# Tuning a nanobody against acyl carrier protein

The target is a bacterial acyl carrier protein, one of a family of small, acidic proteins that shuttle growing acyl chains between enzymes. The site spans short helices and loops, where hydrophobic side chains lie among aspartates and glutamates.

Target sequence: MNSIQNDVRNFVAENFLFGEDPASLHNDDSFLETGIIDSTGVLELVAFIEDHYDVAVDDDELVPENLDSIDRLITFIESKLKELA

Starting nanobody: EVQLLESGGGEVQPGGSLRLSCAASGFTISSYAMSWYRQAPGKQREWVSTILTDGRTLYAESVKGRFTISRDNAKNTLYLQMSSLRAEDTAVYYCATADLDEDPRLWLFPDYWGQGTLVTVKP

Co-folded model of the target and the binder:
């Protein structure tokens, strides 16, 4: 859990928060509402998940319930890693 | 010019049904993923449902089994059939689509939105 949170928060901060204080990003902030991640950014996010955790993300999993906040990403990644075990 | 125009909203009793329509112009809806979102008073926009280009349908957990997304390609129109409506379904409903450059993974954060249609479920 903490390792996944650090990975995800670092990726989002490095790729989408240019010049912003990483502490300003709360884990329950909606990416849609804040606008920090756009449609191209979704592709980068999915590539990070697939490459970093060696998992496959299916098209039907590309939904806001899985991807729209740090908390949702952590939960989603945890579920994908459980499937591999 | 891309336009999305929702209609069919109104007042309904709990447990009732309503069908929303979204007339699209300026593009062919069968070539892109199409979505419904909603925004209740004082809340953030919430994803409701998406129909993918290959016809697969996706639903938020809060609406699974109650809502059905569909499209009529001949009329270039997206639909949302809502049933078993509850007070918490009260919201302005928007149809939306994302990048029209045909990247299927870009539908998640829509670029194009309609003006919305109000659905009120009376307590």
């Amino acid at each position: 859990m903490n390792s996944i949170q650090n990975d995800v928060r670092n990726f989002v901060a490095e790729n989408f928060l240019f010049g912003e204080d990483p502490a300003s990003l709360h884990n329950d902030d909606s990416f849609l509402e804040t606008g920090i991640i756009d449609s191209t950014g979704v592709l980068e996010l999915v590539a990070f998940i697939e490459d970093h955790y060696d998992v496959a993300v299916d098209d039907d999993e590309l939904v806001p319930e899985n991807l729209d906040s740090i908390d949702r990403l952590i939960t989603f990644i945890e579920s994908k890693l459980k499937e591999l075990a | 010019e891309v336009q999305l125009l929702e209609s069919g909203g109104g007042e309904v009793q709990p447990g009732g049904s309503l069908r929303l329509s979204c007339a699209a112009s300026g593009f062919t809806i069968s070539s892109y993923a199409m979505s419904w979102y909603r925004q209740a008073p004082g809340k953030q926009r919430e994803w409701v449902s998406t129909i993918l280009t290959d016809g697969r349908t996706l639903y938020a957990e809060s609406v699974k089994g109650r809502f059905t997304i569909s499209r009529d390609n001949a009329k270039n129109t997206l639909y949302l059939q809502m049933s078993s409506l509850r007070a918490e379904d009260t919201a302005v409903y928007y149809c939306a689509t994302a990048d029209l450059d045909e990247d299927p993974r870009l539908w998640l954060f829509p670029d194009y939105w309609g003006q919305g249609t109000l659905v009120t479920v009376k307590p």

Residues are numbered sequentially along each chain, without an antibody numbering scheme. Every structure here is computed, and every outcome comes from comparing predicted interfaces, with nothing measured in the lab.

At the start, the nanobody's third binding loop, CDR3, lays residues 105 to 109 across target residues including L32, V42, L43, V63 and P64. CDR2 meets the target's D59 and D60. From the framework, R45 forms a salt bridge with target E33, while W47 rests against target V63, P64 and E65. This design is the first running best, and all mutations are in the nanobody.

## 1. F109E

F109, in CDR3, nestles among the target's F31, L32, I37, D38 and V42. Changing it to glutamate is predicted to diminish binding sharply, and the mutation is dropped.

The variant cannot be placed reliably on the target. A likely reason is that glutamate must shed water to enter this mostly hydrophobic patch, only to meet a like charge at target D38.

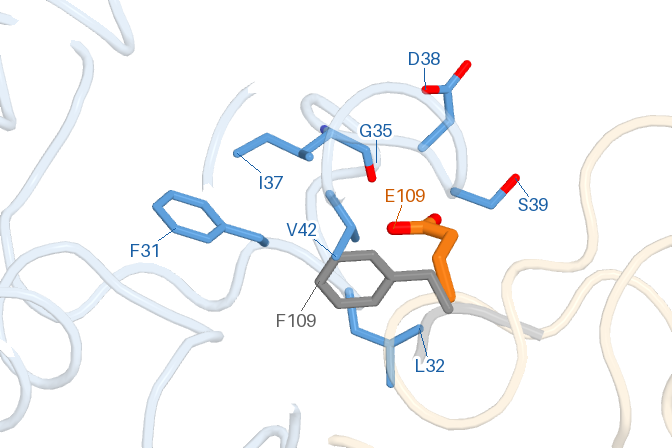
F109E laid onto the earlier pose near target F31, L32, I37, D38 and V42, with the old side chain gray, the new one orange and target residues blue. These views use one predicted model apiece and draw its polar contacts as dashes; the text follows the consensus of the predictions, so the two can differ.

## 2. I29F, D103P and P104E

I29 in CDR1 and P104 in CDR3 have no consistent partner on the target, while D103 just grazes its L43. Together, these mutations leave predicted binding about the same and are not kept.

None of the new side chains settles against the target. Elsewhere, nanobody F109 reaches target D68 and framework W113 reaches target L32, with no clear net benefit.

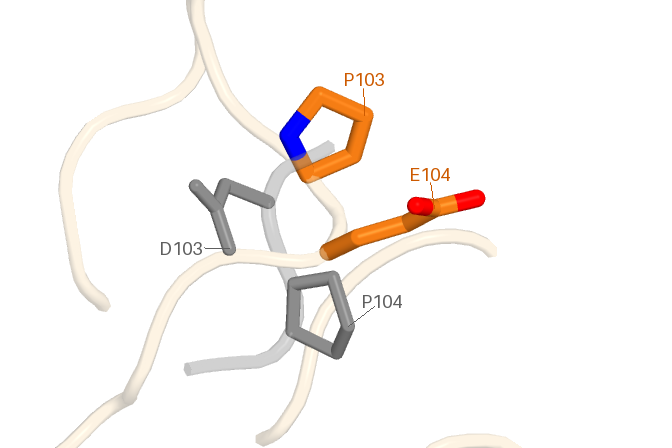
D103P and P104E, with the old binder laid onto the new pose and no target residue near enough to draw.

## 3. W107Y

The tryptophan at CDR3 position 107 lies against target L62, V63 and P64. Tyrosine is expected to neither help nor hurt, so W107 stays.

Y107 still touches L62 and V63, and hydrogen-bonds to the target backbone at D59 and L62. These bonds may offset the packing it gives up at P64, along with the contact lost between nanobody L108 and target V63.

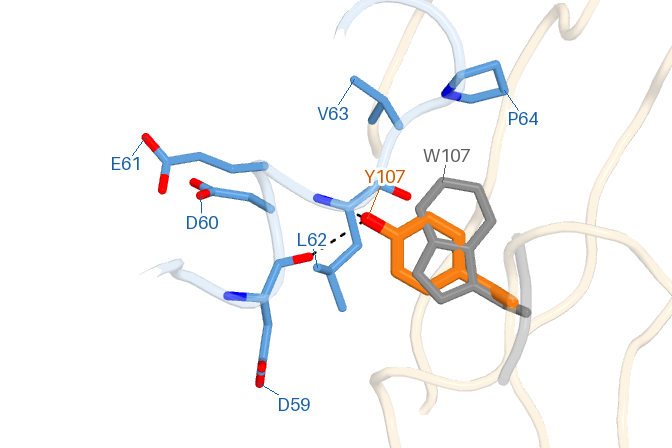
W107Y beside the target stretch from D59 to P64.

## 4. R56Q

R56 in CDR2 forms a salt bridge with target D59. Swapping it for neutral glutamine makes little difference to predicted binding, and the running best stands.

Q56 only brushes target D60, while nanobody F109 and W113 pick up target D68 and L32, respectively. The salt bridge appears dispensable, perhaps because water competes well for surface charges.

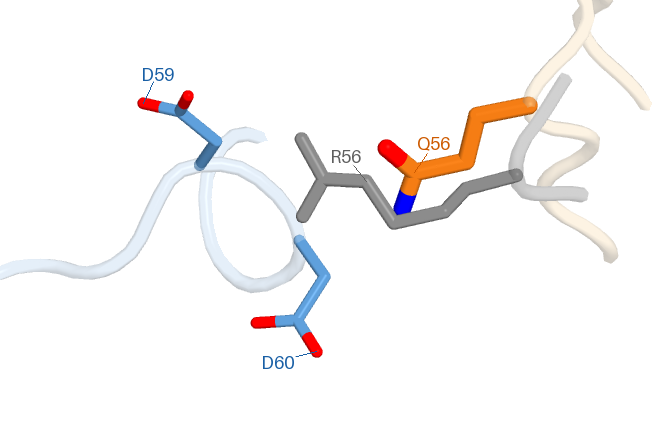
R56Q with target D59 and D60.

## 5. R105Q, F109Y and D111E

In CDR3, R105 touches target L43 and L62 and pairs with D59, F109 occupies its hydrophobic patch, and D111 skims target S39. Predicted binding holds roughly level with all three mutated, and none is carried forward.

Q105 and E111 disengage. Y109 retains the phenylalanine's contacts and adds a hydrogen bond to target D68, and the framework gains packing at target L32 and E33. Gains and losses may cancel, or each may simply be small.

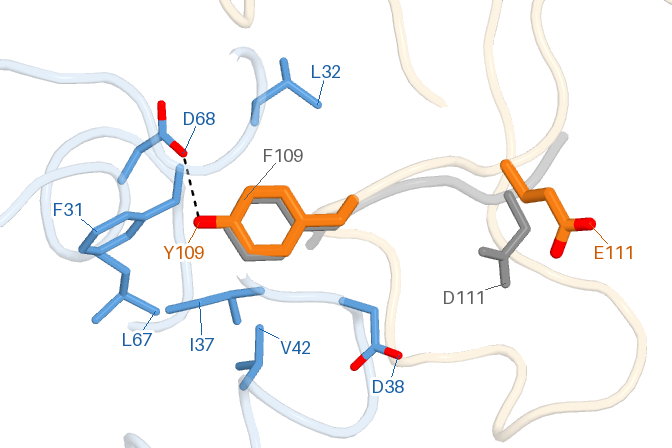
F109Y and D111E with target residues including F31, L32, V42 and D68.

## 6. L106V

L106 in CDR3 leans on target S39 and L43. Shortening it to valine has no clear effect on modelled binding, so the starting design remains the running best.

V106 reaches the same residues, and nanobody W113 gains contact with target L32. Leucine's extra length seems unnecessary here.

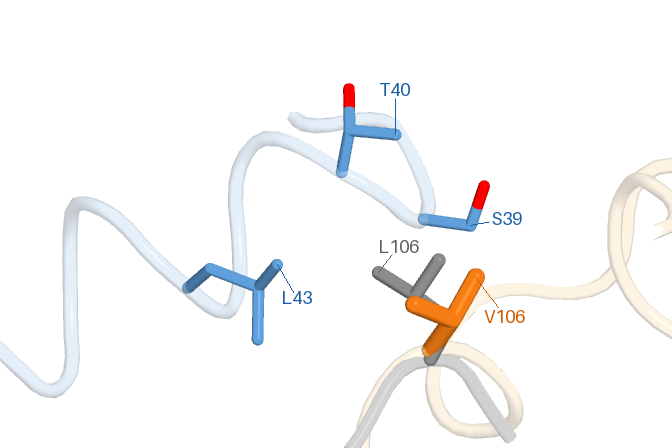
L106V next to target S39, T40 and L43.

## 7. F109Y

This design changes only F109, adding a hydroxyl to the ring that sits against target F31, L32, I37, D38 and V42. Binding is expected to stay much as it is, and phenylalanine is retained.

Tyrosine preserves those contacts and again hydrogen-bonds to target D68. A new hydrogen bond need not be a net gain, since both partners give up bonds to water to make it.

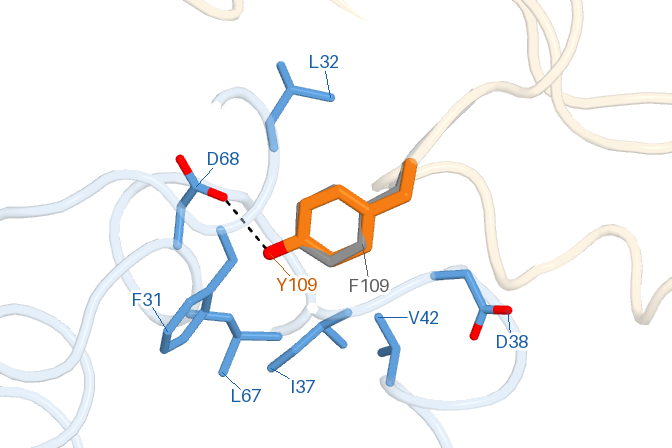
F109Y among target F31, L32, I37, D38, V42, L67 and D68.

## 8. F109I

Here the same ring, in the patch around target F31 and I37, gives way to branched isoleucine. The prediction is essentially unchanged, as is the running best.

I109 loses F31 and I37 but holds target L32, D38 and V42, and its backbone hydrogen-bonds to target S39. With phenylalanine, tyrosine and isoleucine comparable and glutamate far behind, hydrophobic bulk seems to matter more than aromaticity.

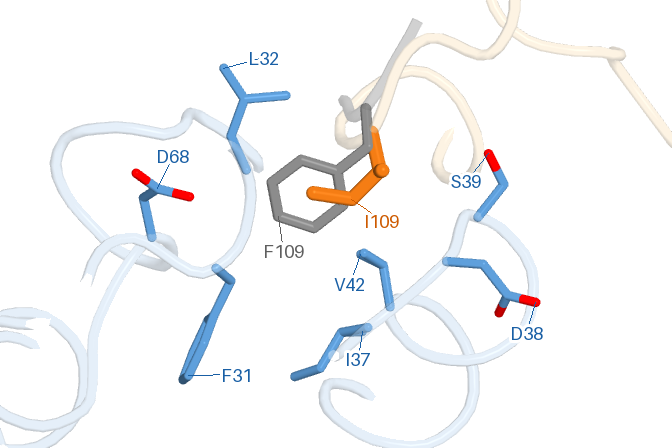
F109I with target residues including L32, D38, S39 and V42.

## 9. D103S

D103 sits at the fringe of the interface, in glancing contact with target L43. Serine leaves predicted binding where it was and is not adopted.

S103 makes no lasting contact, though nanobody R105 gains a salt bridge to target E50. Removing a nearby negative charge may free the arginine, but brings no evident overall advantage.

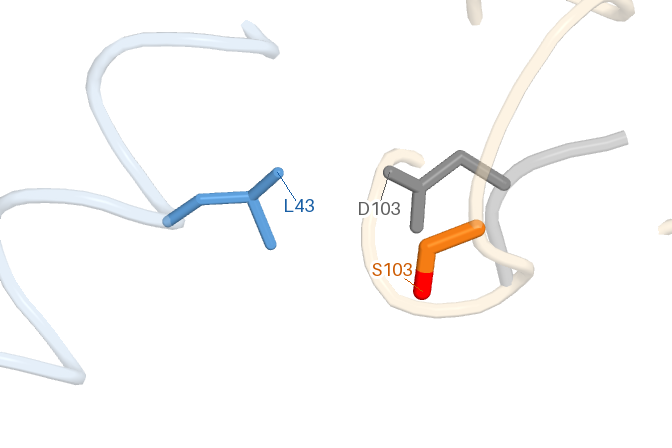
D103S near target L43.

## 10. L58M, L106N and L108V

L58 in CDR2 touches target D60. In CDR3, L106 meets target S39 and L43, and L108 sits among V42, V63, P64 and L67. Replacing all three leucines is predicted to boost binding, and this design becomes the running best.

M58 extends to target V63, N106 keeps only S39, and V108 adds L62 to the leucine's partners. Nearby, nanobody W107 trades target V63 for D59, and F109 gains D68. Flexible methionine and compact valine may let the surfaces fit more closely, but no single mutation can take the credit.

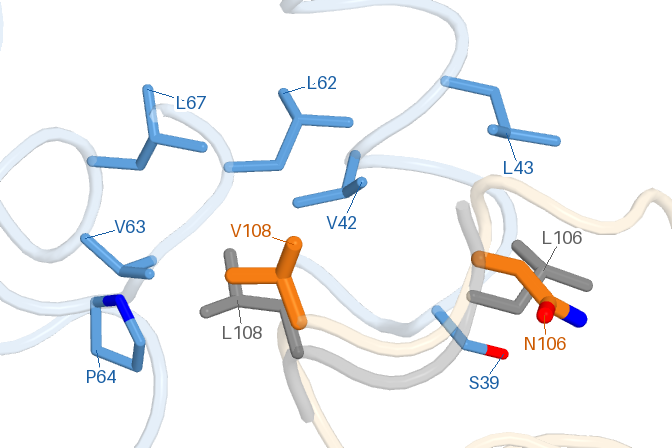
L108V and L106N with target S39, V42, L43, L62, V63, P64 and L67.

## 11. P110I

P110 follows F109 in CDR3 and makes only marginal contact with target L32. Isoleucine here is expected to hurt badly, so proline stays.

No dependable bound arrangement emerges. So faint a contact hardly explains the loss. More plausibly, proline's rigid backbone shapes the loop that presents V108 and F109 to the target.

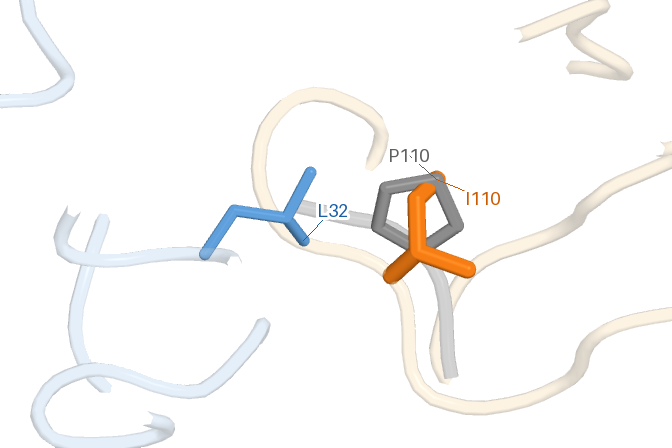
P110I beside target L32.

## 12. I29F

I29 in CDR1, which has no regular contact with the target, now changes on its own. Phenylalanine is predicted to boost binding and joins the running best.

F29 does not engage the target either, so contacts leave the gain unexplained. An effect on the nanobody's internal packing is one possibility. Design 2 included this mutation without a net gain, but with other mutations and a different parent.

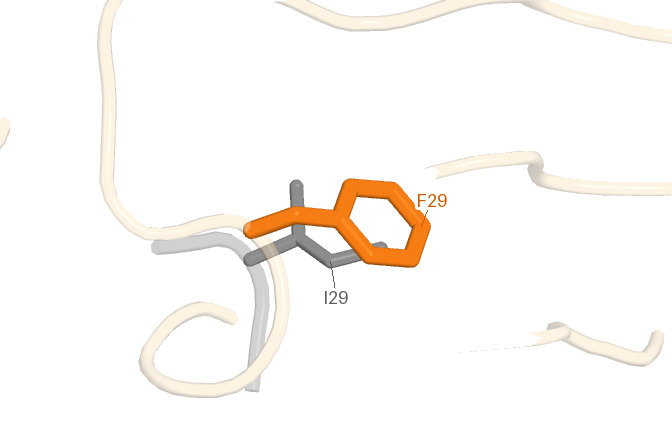
I29F, with no target residue close enough to show.

## 13. L100P, N106V and D111K

Within CDR3, L100 has no stable target partner, N106 touches target S39, and D111 by now hydrogen-bonds to that same serine. This combination is expected to hurt binding and is set aside.

V106 touches target S39, V42 and L43, while P100 and K111 make no persistent contact. Nanobody E102 takes up a hydrogen bond to S39, but M58 loses target V63 and R105 loses L62. Either the charge reversal at 111 or a proline-induced change in loop shape could be responsible.

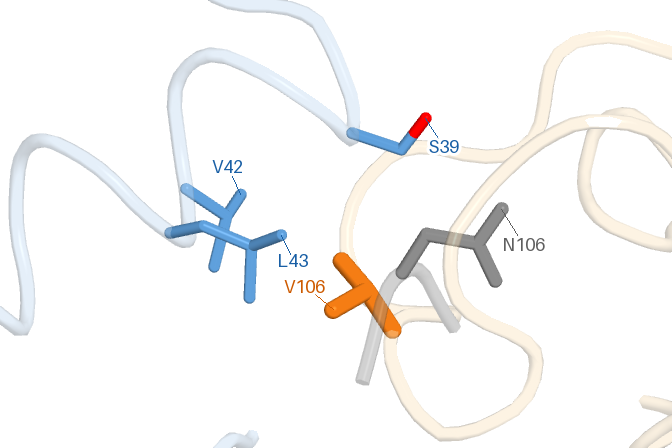
N106V against target S39, V42 and L43.

## 14. M58D, N106P and D111E

M58 lies against target D60 and V63, while N106 and D111 both engage target S39. These mutations are predicted to diminish binding greatly, and the running best is unchanged.

The nanobody no longer has a well-defined position on the target. Aspartate at 58 would face the target's acidic D59 and D60, and proline at 106 could distort CDR3. Both are plausible causes, and a contribution from D111E cannot be excluded.

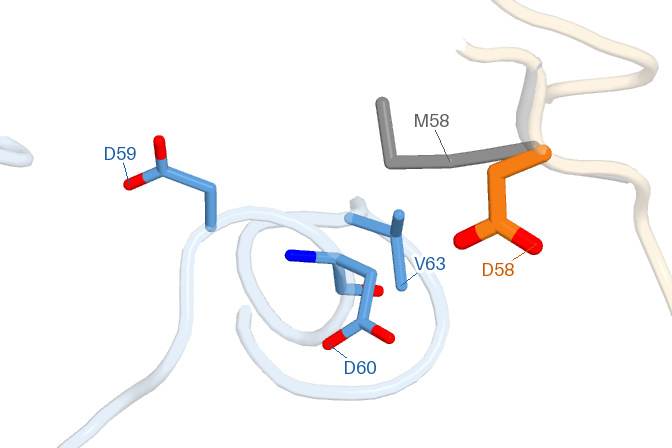
M58D laid onto the earlier pose, near target D59, D60 and V63.

## 15. L52I

L52 belongs to CDR2 but makes no sustained contact with the target. Its isomer isoleucine is expected to bind about equally well, and leucine remains.

I52 finds no partner either, as might be expected of a conservative swap outside the contact surface.

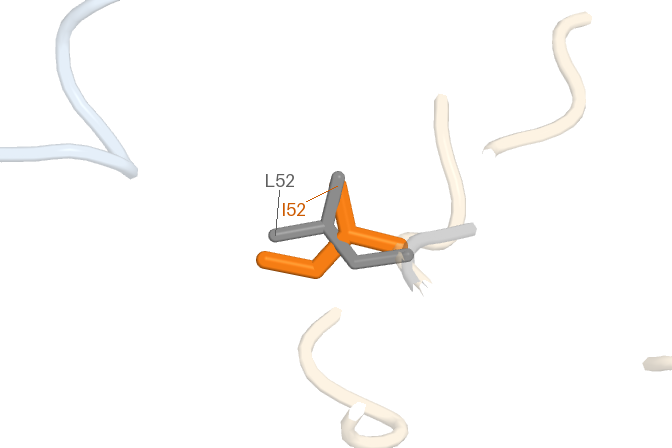
L52I, with no target residue within drawing distance.

## 16. M58W

The methionine touching target D60 and V63 becomes tryptophan. The mutation is predicted to diminish binding, so M58 is kept.

W58 adds target D59, and hydrogen bonds appear from nanobody Q44 to the backbone of target S30 and from N106 to target S39. However, nanobody V108 loses target L67. The bulky ring may shift the binder enough to loosen its central hydrophobic packing.

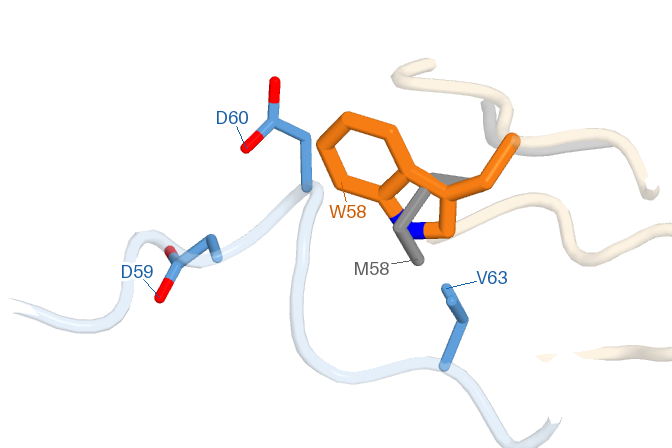
M58W with target D59, D60 and V63.

## 17. P104E

P104 comes just before the main contact stretch of CDR3 and has no settled target contact of its own. Glutamate is expected to help binding, and the mutation is carried forward.

E104 takes over from nanobody D103 in touching target L43, and R105 gains a salt bridge to target E50. An added negative charge is an unlikely source of attraction to this acidic target, so the benefit may come from releasing proline's backbone constraint. Context seems important, since neither this mutation in design 2 nor that bridge in design 9 came with a net gain.

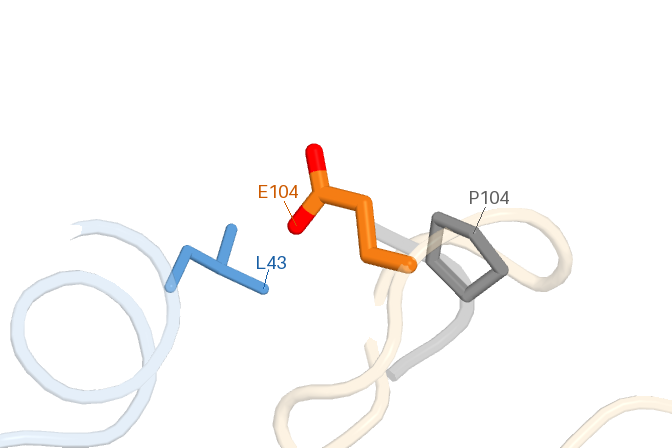
P104E beside target L43.

## 18. M58F, V108L and D111K

M58 contacts target D60 and V63, V108 fits among target V42, L62, V63, P64 and L67, and D111 hydrogen-bonds to target S39. Changing them together is expected to hurt binding, and the design is not kept.

F58 adds target D59, but L108 loses L62 and K111 lets go of S39. Nanobody E104 also parts from target L43, and R105 from E50. Extra bulk or the lost hydrogen bond may unsettle CDR3, though the effects cannot be separated.

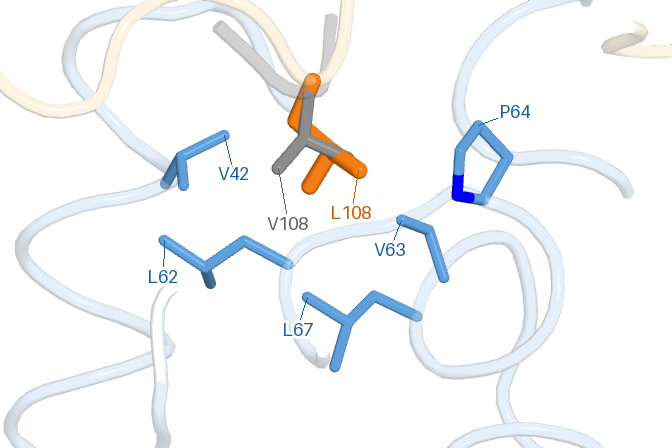
V108L among target V42, L62, V63, P64 and L67.

## The final design

The overall best is design 17, carrying I29F, L58M, P104E, L106N and L108V. It is predicted to bind far better than the starting nanobody, although confidence in its modelled interface is only moderate.

Final sequence: EVQLLESGGGEVQPGGSLRLSCAASGFTFSSYAMSWYRQAPGKQREWVSTILTDGRTMYAESVKGRFTISRDNAKNTLYLQMSSLRAEDTAVYYCATADLDEDERNWVFPDYWGQGTLVTVKP

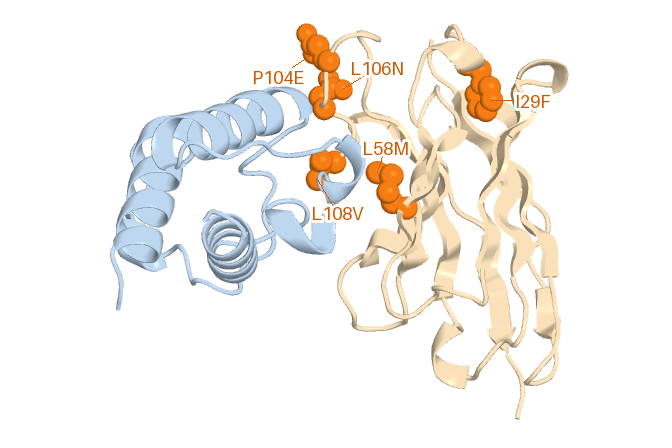
The whole final complex, with the target pale blue, the nanobody pale orange and side chains that differ from the start as orange spheres.

## What this target wants from a binder

The predictions favor a hydrophobic CDR3 core, with W107 against target L62, V108 amid V42, V63, P64 and L67, and F109 on F31, L32 and I37. Position 107 accepts tryptophan or tyrosine, and 109 accepts phenylalanine, tyrosine or isoleucine. Valine at 108, asparagine at 106 and methionine at 58 are favored as a set. Framework Y37, W47 and W113 flank this core.

Around it, the best model pairs nanobody R45, R56 and R105 with the target's acidic residues, although R56 appears replaceable, and keeps D111 bonded to target S39. Residues with little direct contact matter too: the predictions prefer proline at 110 and, in the later designs, glutamate at 104 and phenylalanine at 29.

They argue against glutamate at 109, isoleucine in place of P110 and tryptophan at 58. Aspartate or phenylalanine at 58, proline at 100 or 106 and lysine at 111 are also suspect, though they appear only in combinations. Above all, the predictions favor preserving the fit of the hydrophobic core, since an extra hydrogen bond or salt bridge often brings no computed gain.